# Antibody variants against dUTP diphosphatase

The antibody Fv described here covered a patch of strands and loops on dUTP diphosphatase, formed mainly by the N-terminal part of the enzyme's chain. Basic and acidic side chains lay there beside a few hydrophobic ones. All structures and effects on binding were computed, and none was measured in an experiment.

Target sequence: MTNLVTVEKIRKTASLPFYAHEGDAGMDICAAVDVELAPGETVAVPTGLRFLLPRGMEIQVRPRSGLSLKTPLRLPNSPGTIDSGYRDELKILLHNSSCPCQVQDQAAVFTLDETLNRKGRYLIKCGDRIAQLVFAQVSSIQLQEKTIAAQEADSSSAYSADRGGGFGHSGVRQR

Starting antibody: VH: QVQLVQSGAEVKKPGASVKVSCKAFGYTIAYQIMHWVRQAPGQGLEWVGWIDLSNGKTNYAQKFQGRVTMTRDTSISTAYMELSRLRSDDTAVYYCARELVMPPGGLIWGQGTMVTVSS VL: DIQMTQSPSSVSASVGDRVTIACRASESVSDFVNWYQQRPGKAPQLLIYAASKLHSGVPSRFSGSGSGTDFTLTINSLQPEDFATYYCQQNYADTSTFGGGTKLEIK

Structure prediction before any mutation:
């Protein structure tokens, strides 16, 4: 299985995701447009990208730690889940967690260069790194409703001894 | 609301240059890519090129390479198209058109600027 | 440059008719085709984007279809206000080009 994913730019201002450092688990993803977020507002920020994922793969949209530390911007649905059947533009949900009551200057507009977590209106600029993407394999699960004791009795060798149910040998009586 | 207002009509002699301006009102993200398109009298639409207003990157149609220059001044939300070494067949209405965010890639057009090239 | 070949160059039709206009791209443009209506002396106006999606406020008698290289605009039950010139546009990747236009005239 190759680790190749097809990505298509649907806006001229889009940037492909990238790994900022060797060995990173996530790719940085950029805004493709300018967007303002008022205190308490949630917006879907366009990335200008759409993806063709292999069956069994998902994209997780995760926050960047620096952005979360230094600004009131949050990903309200973190981790966001993009399944293999999704073919539309990837948009990053961002929420400005500023409480309106905490805003000292109603005219001020901050950018993602902010370092002091100031509360107020924020401007996302095209090209800003607003989240990260992690590509992951998804397990396909069938559920069986059954008591754990019955299932362990039927297939005891398939399970770790550390699951909280004894495999035949337990407690005081055996020793 | 975002509107595009272009500079007024121009009359030029062959060999001269013309610079058409296009001012965007508003600060929405919808004007990051600005196209220029011309239409000669009685003819169809002809794409000249585009400029990315955020960074000044341009892409010109091959026909206009070497004669067209697109620039912008982000402080006044204005894009410019300059066409040099004018010929009579450059007589046309020149439109600026910005890409919409919603719908993606659709264009909203300025009113057009008539450029007449005659001796 | 990607060429857009639009046909027919003109069509005569009556109110109530169904009209179909075609565009062919010289190479795949996915679904990045827009359709515009232009009245004399006016700037073009967007009708269809992403090959098949109606722009806000456009009557449902307009429809678009296609993907890759072959695209169509269909006007069902032509109205008097529909007599205009129509253009397709590819806006794929780094370039854009327009079809030659189709003048729709009253018969």
């Amino acid at each position: 299985m190759t680790n190749l994913v097809t990505v298509e730019k649907i806006r001229k201002t889009a940037s492909l995701p990238f790994y900022a450092h060797e060995g990173d688990a996530g790719m940085d993803i950029c805004a493709a447009v300018d967007v303002e977020l008022a205190p308490g507002e949630t917006v879907a920020v366009p990335t200008g990208l759409r993806f063709l994922l292999p069956r069994g793969m998902e994209i997780q949209v995760r926050p960047r730690s620096g952005l979360s530390l230094k600004t009131p911007l949050r990903l309200p649905n973190s981790p966001g889940t993009i399944d293999s059947g999704y073919r539309d533009e990837l948009k990053i949900l961002l929420h400005n967690s500023s409480c309106p009551c905490q805003v000292q200057d109603q005219a001020a507009v901050f950018t993602l260069d902010e370092t002091l977590n100031r509360k107020g209106r924020y401007l996302i600029k095209c090209g800003d790194r607003i989240a990260q993407l992690v590509f992951a394999q998804v397990s396909s699960i069938q559920l069986q409703e059954k008591t754990i004791a019955a299932q362990e009795a039927d297939s005891s060798s398939a399970y770790s001894a550390d699951r909280g149910g004894g495999f035949g040998h337990s407690g005081v009586r055996q020793r | 609301q975002v509107q595009l207002v272009q500079s007024g009509a121009e009359v030029k002699k062959p060999g001269a240059s013309v610079k058409v301006s296009c001012k965007a009102f508003g600060y929405t993200i919808a004007y990051q890519i600005m196209h220029w398109v011309r239409q000669a009298p009685g003819q169809g639409l002809e794409w000249v090129g585009w400029i990315d207003l955020s960074n000044g990157k341009t892409n010109y149609a091959q026909k206009f390479q070497g004669r067209v220059t697109m620039t912008r001044d982000t402080s006044i939300s204005t894009a410019y198209m300059e066409l040099s070494r004018l010929r009579s067949d450059d007589t046309a209405v020149y439109y600026c058109a910005r890409e919409l965010v919603m719908p993606p890639g659709g264009l909203i057009w300025g009113q057009g600027t008539m450029v007449t090239v005659s001796s | 440059d990607i060429q857009m070949t639009q046909s027919p160059s003109s069509v005569s039709a009556s109110v109530g008719d169904r009209v179909t206009i075609a565009c062919r791209a010289s190479e795949s443009v996915s679904d990045f085709v827009n359709w515009y209506q232009q009245r004399p002396g006016k700037a073009p106006q967007l009708l269809i984007y992403a090959a098949s999606k109606l722009h806000s406020g456009v009557p449902s008698r307009f429809s678009g279809s296609g993907s890759g290289t072959d695209f169509t605009l269909t006007i069902n039950s032509l109205q008097p206000e529909d007599f205009a010139t129509y253009y397709c546009q590819q806006n794929y990747a780094d370039t854009s080009t327009f079809g030659g236009g189709t003048k729709l005239e009253i018969k």

H: and L: mark the antibody's heavy and light chains, each numbered sequentially, and residues without a prefix belong to the target. Each design was compared with its parent, the best design up to that point.

## H:Ile33Tyr/L:Asp31Glu

H:Ile33Tyr/L:Asp31Glu was predicted to bind far more weakly than the starting antibody. In the parent, H:Ile33 in CDR-H1 rested against Lys12 and Thr13, and L:Asp31 in CDR-L1 formed a salt bridge with Arg50. The variant could not be placed reliably on the target. Either the aromatic ring or the longer acid may have fitted poorly.

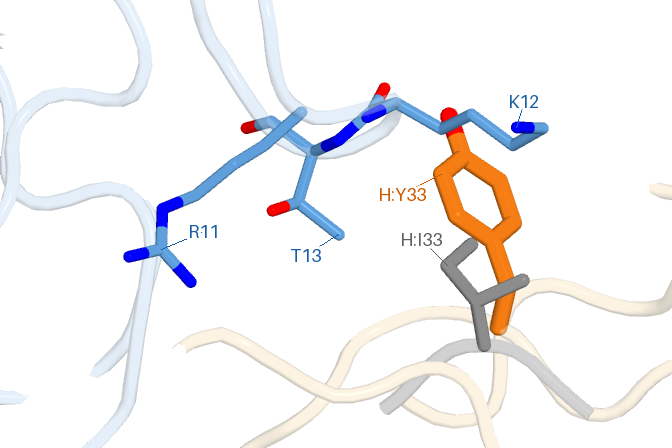
H:Ile33Tyr is overlaid on the parent's pose near Arg11, Lys12 and Thr13, with the old side chain gray, the new one orange and target residues blue. Only one of the repeated predictions is pictured each time, with dashes for its possible hydrogen bonds; the text counts only contacts that most of the models share.

## H:Ile33Val

On its own, H:Ile33Val was predicted to be deleterious. Valine kept the branched, nonpolar character of isoleucine with one carbon fewer. No dependable binding mode emerged, but the shorter side chain plausibly made poorer contact with Lys12 and Thr13.

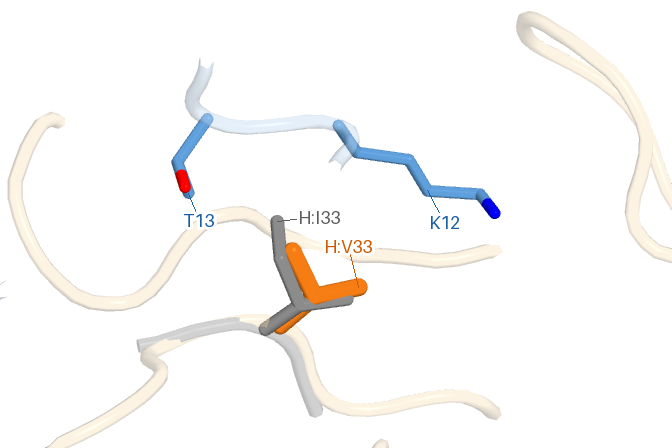
H:Ile33Val is shown beside Lys12 and Thr13.

## L:Phe32Leu/L:Ala93Ile

With L:Phe32Leu/L:Ala93Ile, the antibody was predicted to bind more tightly, and this design became the parent. In CDR-L1, leucine kept phenylalanine's contact with Ile10 and gave up the one with Glu8. In CDR-L3, alanine had only grazed Lys12, whereas isoleucine lay against Lys9 and Ile10. Aliphatic side chains may have suited the hydrophobic Ile10, although neither change could be credited separately.

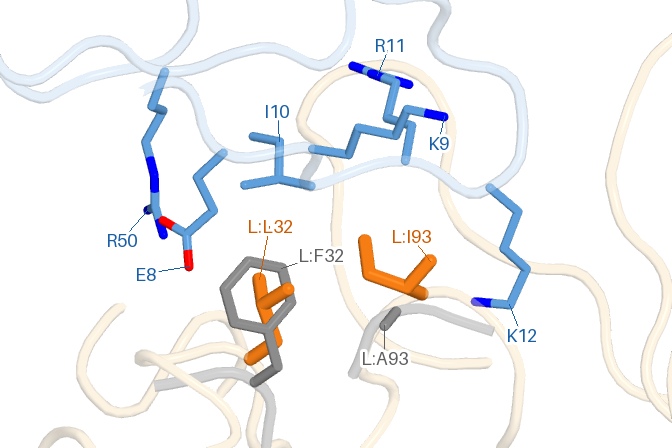
L:Phe32Leu/L:Ala93Ile appears with Arg50 and the stretch from Glu8 to Lys12.

## H:Ile33Leu/L:Tyr92Asn

The pair H:Ile33Leu/L:Tyr92Asn was predicted to be strongly deleterious. Leucine moved the branch point of the side chain that had met Lys12 and Thr13, while asparagine replaced a CDR-L3 tyrosine in marginal contact with Glu8. The modeled complex was too uncertain to reveal new contacts. Shape may have mattered at H:33, but the asparagine could also have contributed.

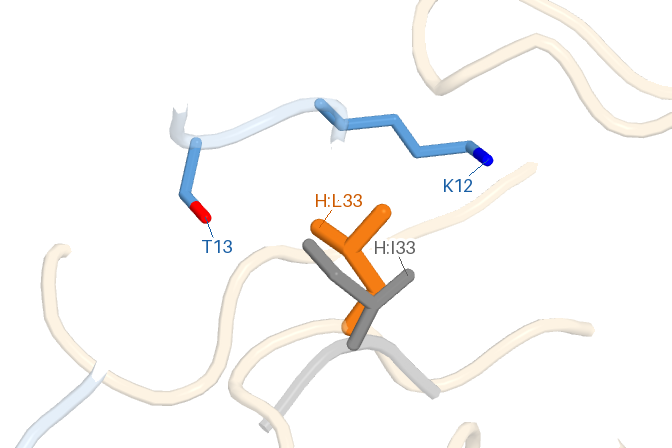
H:Ile33Leu is superimposed on the parent's pose beside Lys12 and Thr13.

## L:Ile93Trp

L:Ile93Trp was predicted to be neutral and was not kept. Tryptophan retained the contact with Lys9, lost that with Ile10 and added a hydrogen bond from its backbone to Lys12. In CDR-H3, H:Val101 lost contact with Val33, and H:Met102 with Pro46. The gain and the losses may have canceled out.

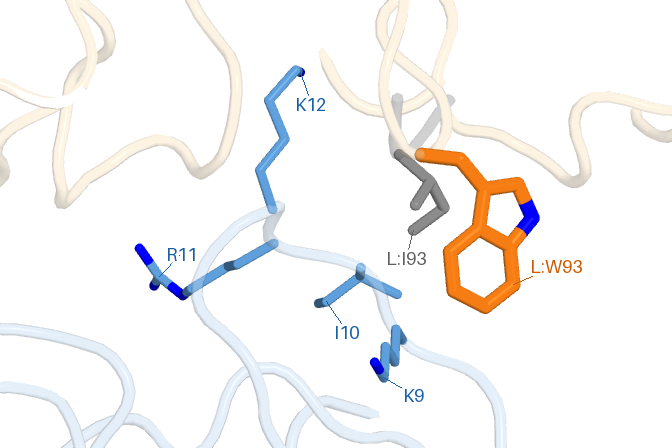
L:Ile93Trp is drawn with Lys9, Ile10, Arg11 and Lys12.

## H:His35Trp

The design carrying H:His35Trp was predicted to bind more weakly. This CDR-H1 histidine had scarcely reached Lys12, whereas tryptophan pressed against it, and the backbone of L:Ile93 gained a hydrogen bond to the same lysine. These added contacts did not explain the result.

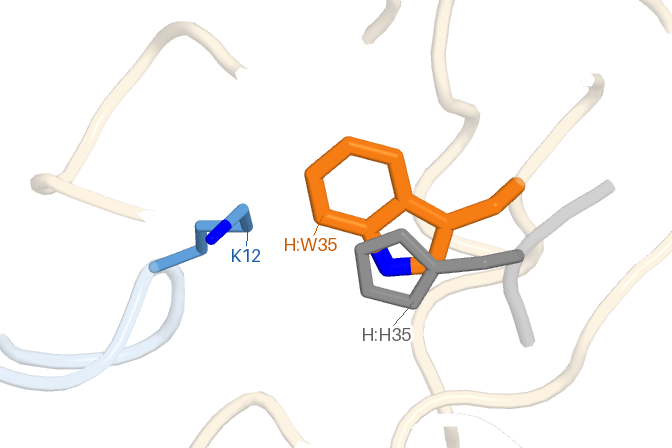
H:His35Trp is shown next to Lys12.

## H:Tyr31Arg/L:Tyr92Ala

Together, H:Tyr31Arg/L:Tyr92Ala were predicted to be deleterious. H:Tyr31 in CDR-H1 had covered Val33 and Asp34, but arginine only brushed Lys12 and Thr13. At L:92, a faint contact with Glu8 gave way to faint ones with Ile10 and Lys12. The antibody shifted, rearranging the CDR-H3 contacts, breaking the hydrogen bond from the H:Val101 backbone to Arg11 and bringing L:Asp31 near Glu89. Lost aromatic packing and repulsion between the acids were both plausible costs.

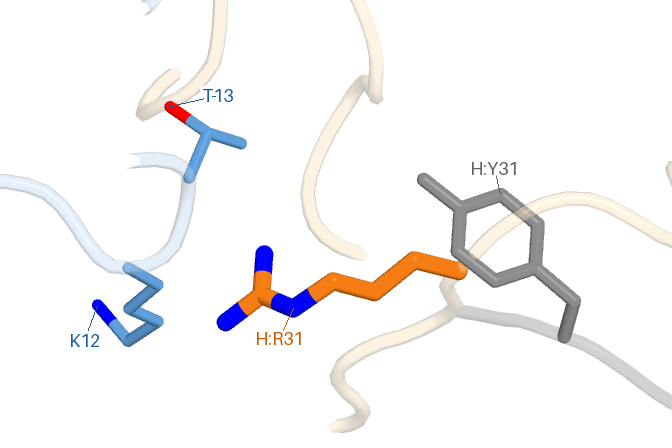
H:Tyr31Arg appears near Lys12 and Thr13, with the parent overlaid on the new pose.

## H:Met102Leu/L:Ser30Glu

Much weaker binding was predicted for H:Met102Leu/L:Ser30Glu. In the parent, H:Met102 leaned on Pro46, and L:Ser30 in CDR-L1 was hydrogen-bonded to Arg50. Glutamate could in principle have paired with that arginine, but the variant had no trustworthy placement, leaving the cause unresolved.

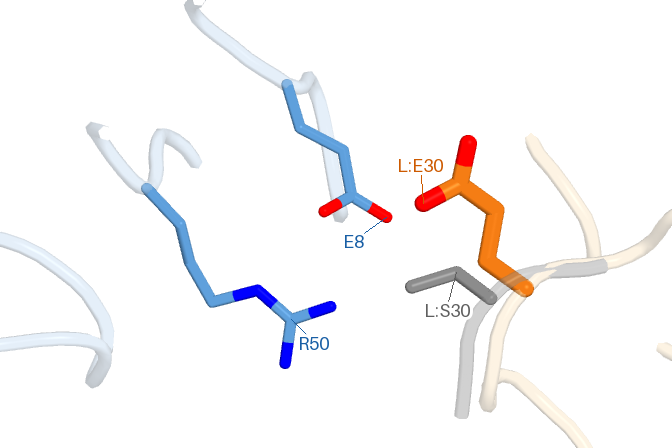
L:Ser30Glu is drawn with Glu8 and Arg50.

## L:Ser30Glu/L:Ile93Tyr

L:Ser30Glu/L:Ile93Tyr was predicted to bind more weakly. Glutamate replaced serine's hydrogen bond to Arg50 with a salt bridge, but also came close to the acidic Asp88. Tyrosine kept the contacts with Lys9 and Ile10, and its backbone formed hydrogen bonds with Lys12 and the backbone of Ile10. As the antibody moved, CDR-H3 traded contacts with Arg11 and Pro46 for others with Asp34 and Val35. That trade and the charge repulsion may have outweighed the new bonds.

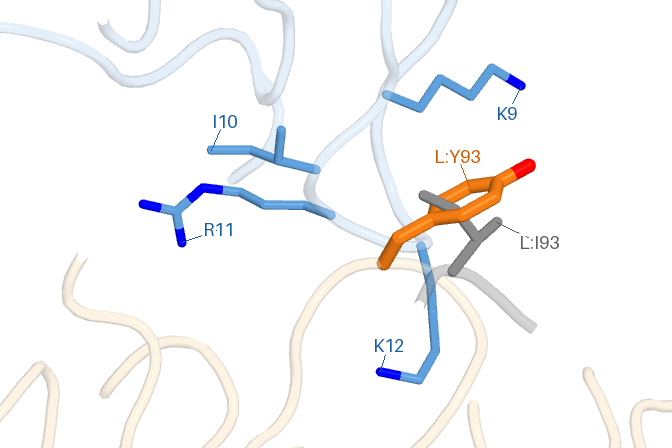
L:Ile93Tyr is shown along the stretch from Lys9 to Lys12.

## H:Pro104Gln/L:Ile93Trp

The combination H:Pro104Gln/L:Ile93Trp was predicted to be neutral, so the parent stayed. H:Pro104 in CDR-H3 had rested on Arg11, and glutamine hydrogen-bonded to that residue and touched Val33. Tryptophan extended isoleucine's contacts to span Lys9 through Lys12, with backbone hydrogen bonds to Ile10 and Lys12. A shift in pose possibly offset these gains: it brought L:Asp31 near Glu89, parted H:Met102 from Pro46 and broke the hydrogen bonds from H:Val101 to Arg11 and from L:Ser30 to Arg50.

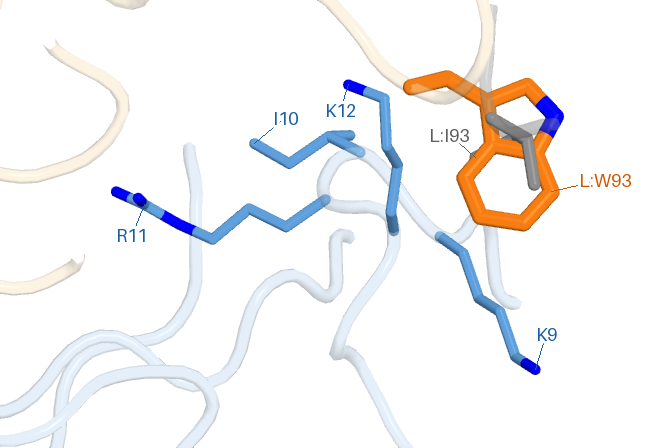
L:Ile93Trp appears beside Lys9, Ile10, Arg11 and Lys12.

## H:Tyr31Arg/L:Asp31Glu

The antibody with H:Tyr31Arg/L:Asp31Glu was predicted to bind far more weakly. These changes removed the ring lying on Val33 and Asp34 and lengthened the acid paired with Arg50. No reliable complex was obtained. Each change had already appeared in a pair predicted to be deleterious, but neither was examined alone.

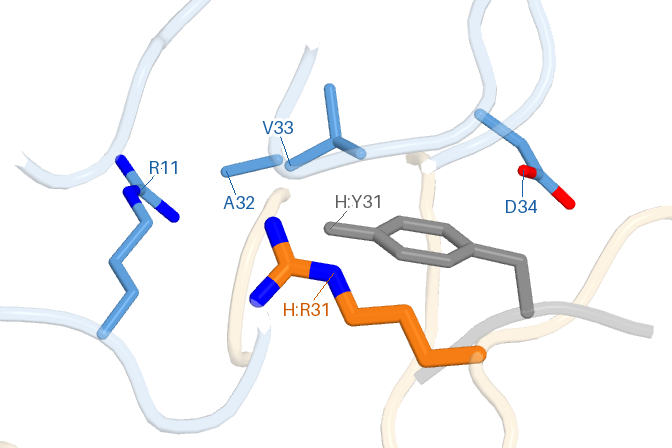
H:Tyr31Arg is shown with Arg11, Ala32, Val33 and Asp34.

## H:Pro104Ile/L:Ile93Ala

H:Pro104Ile/L:Ile93Ala was predicted to be beneficial, and both changes were carried forward. H:Ile104 kept proline's contact with Arg11 and also reached Ile10. The return to alanine at L:93 gave up Lys9 and Ile10 for a glancing contact with Lys12. Elsewhere, L:Tyr92 settled against Glu8 and H:Met102 left Pro46. The heavy chain may have taken over the hydrophobic cover of Ile10 that L:Ile93 had supplied.

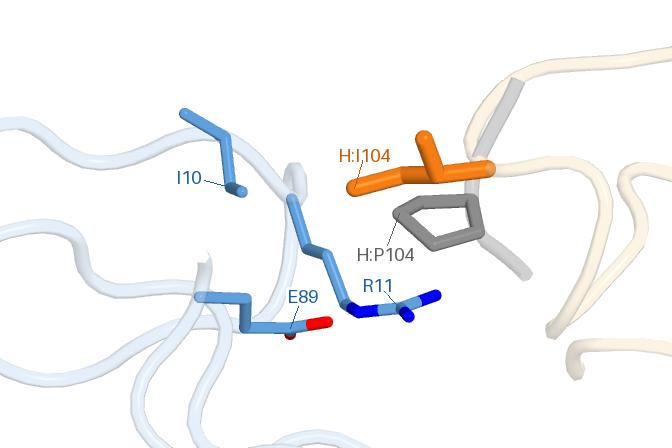
H:Pro104Ile is drawn with Ile10, Arg11 and Glu89.

## H:Ile104Pro/L:Leu32Ile

Weaker binding was predicted for H:Ile104Pro/L:Leu32Ile. Proline still met Arg11 but no longer reached Ile10. Isoleucine at L:32 touched Ile10 as leucine had, and L:Tyr92 gained a hydrogen bond to Glu8. Reduced cover of Ile10 was a plausible cause, though the altered branching at L:32 could also have mattered.

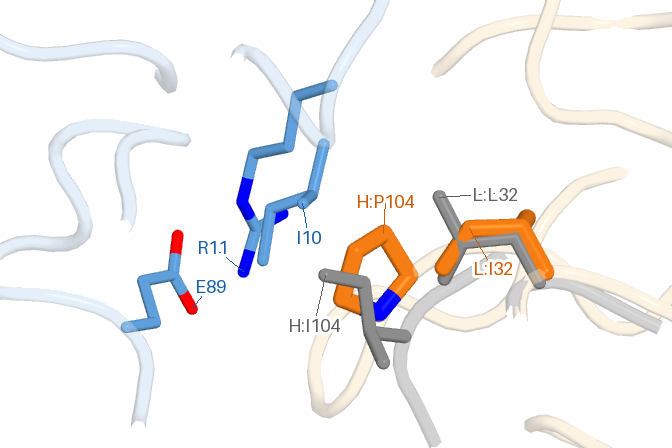
H:Ile104Pro/L:Leu32Ile appears near Ile10, Arg11 and Glu89.

## L:Tyr92Asp

The single change L:Tyr92Asp was predicted to be beneficial and gave the new parent. Tyrosine's packing against Glu8 was replaced by a hydrogen bond from the aspartate backbone to Lys12. The neighboring L:Ala93 now lay against Lys9, Ile10 and Arg11, while L:Ser30 lost hydrogen bonds to Glu8 and Arg50. A small acidic residue may have helped CDR-L3 settle on this basic stretch, even without a salt bridge.

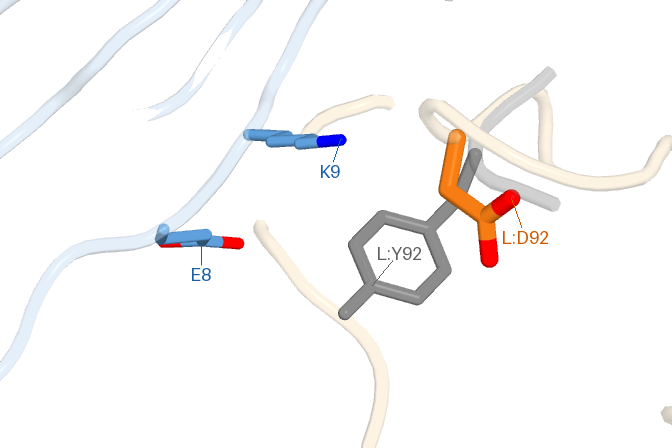
L:Tyr92Asp is shown beside Glu8 and Lys9.

## H:Ile29Leu/H:Leu100Met

H:Ile29Leu/H:Leu100Met was predicted to bind far more weakly. H:Ile29 in CDR-H1 had only skimmed Asp34 and Glu36, as H:Leu100 in CDR-H3 had Arg11, and neither replacement made a consistent contact. The antibody moved: H:Tyr31 left Arg11 and Val33 and packed against Lys12, H:Ile33 lost Thr13, and L:Glu27 and L:Ser28 engaged Arg50. One or both original residues may have supported the shape of the binding loops.

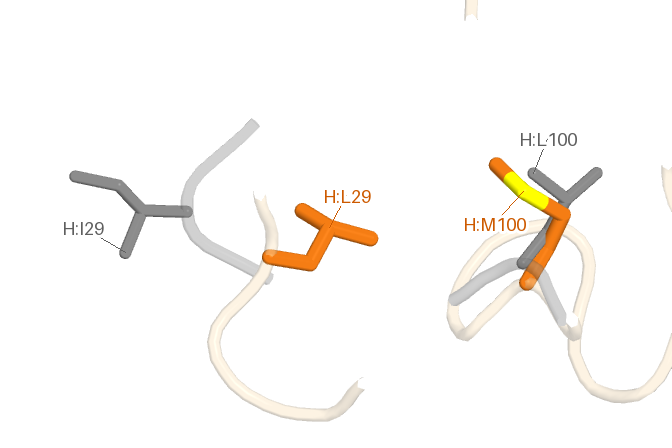
H:Ile29Leu/H:Leu100Met is shown with the parent overlaid on the new pose and no target residue near enough to draw.

## H:Ile33Tyr/H:Val101Asp

A strongly deleterious effect was predicted for H:Ile33Tyr/H:Val101Asp. Tyrosine again replaced the isoleucine facing Lys12 and Thr13, while aspartate replaced a valine that had touched Val33 and bonded to Arg11 through its backbone. The variant's placement was uncertain. Extra bulk at H:33 or a charge beside the nonpolar Val33 could have been responsible.

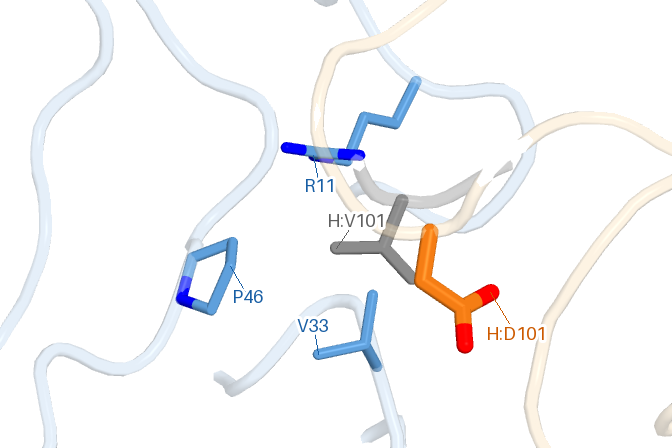
H:Val101Asp is overlaid on the parent's pose with Arg11, Val33 and Pro46.

## H:Ile29Met/L:Leu32Trp

With H:Ile29Met/L:Leu32Trp, the design was predicted to bind much more weakly. Methionine lost isoleucine's slight contacts with Asp34 and Glu36. Tryptophan kept leucine's contact with Ile10, reached Arg50 and hydrogen-bonded to Glu8, and L:Ser30 regained its bond to Arg50. The contacts did not account for so large a drop, which might have reflected a structural role for H:Ile29.

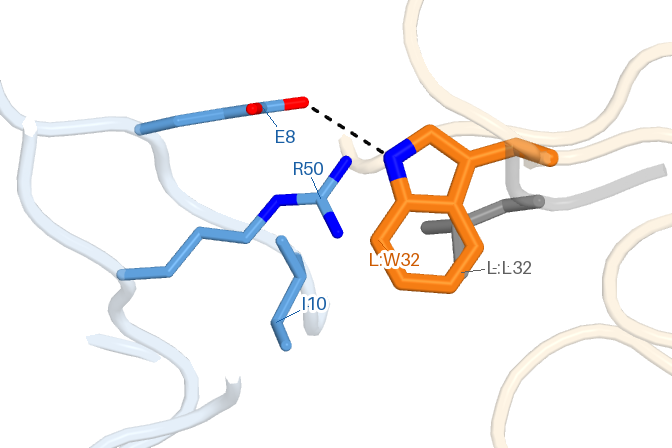
L:Leu32Trp appears with Glu8, Ile10 and Arg50.

## H:Pro104Ile/L:Phe32Leu/L:Tyr92Asp

The best design overall was the one completed by L:Tyr92Asp, and it differed from the starting antibody by these three changes. It was predicted to bind far more tightly than that antibody, with moderate confidence in the modeled interface.

Final antibody: VH: QVQLVQSGAEVKKPGASVKVSCKAFGYTIAYQIMHWVRQAPGQGLEWVGWIDLSNGKTNYAQKFQGRVTMTRDTSISTAYMELSRLRSDDTAVYYCARELVMPIGGLIWGQGTMVTVSS VL: DIQMTQSPSSVSASVGDRVTIACRASESVSDLVNWYQQRPGKAPQLLIYAASKLHSGVPSRFSGSGSGTDFTLTINSLQPEDFATYYCQQNDADTSTFGGGTKLEIK

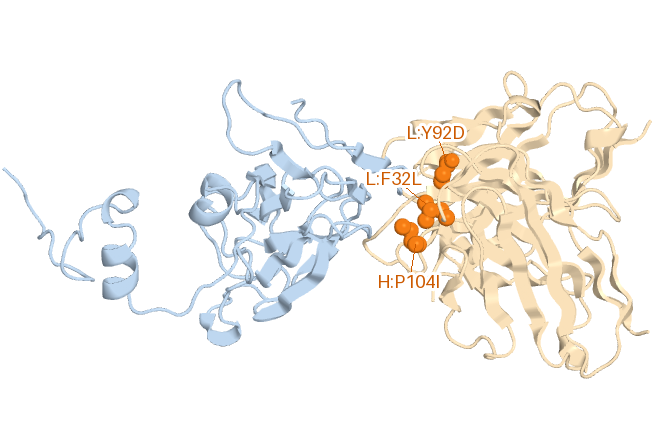
The whole final complex is shown with the target pale blue, the antibody pale orange and the side chains of H:Pro104Ile/L:Phe32Leu/L:Tyr92Asp as orange spheres.

## What the predictions favored on this target

The modeled interface centered on the loop from Ile10 to Thr13. Lys12 was held by nonpolar packing from H:Ile33 and H:Trp50, a salt bridge from H:Glu99, and hydrogen bonds from L:Asn91 and the L:Asp92 backbone. The aromatic H:Tyr31 and nonpolar H:Val101 spanned Arg11 and Val33, and the short acid L:Asp31 paired with Arg50. Around Ile10, the predictions favored aliphatic side chains, with leucine at L:32 and isoleucine at H:104. They also favored aspartate over tyrosine at L:92, while L:93 tolerated a range of sizes and alanine sufficed.

The predictions argued against shortening H:Ile33 or putting tryptophan at H:35. On the weaker evidence of paired changes, they also disfavored other replacements of H:Ile33, replacing H:Ile29 or H:Tyr31, glutamate at L:30 or L:31, and aspartate at H:101. Extra contacts alone were a poor guide, and no design that shifted the antibody's pose was predicted to bind more tightly.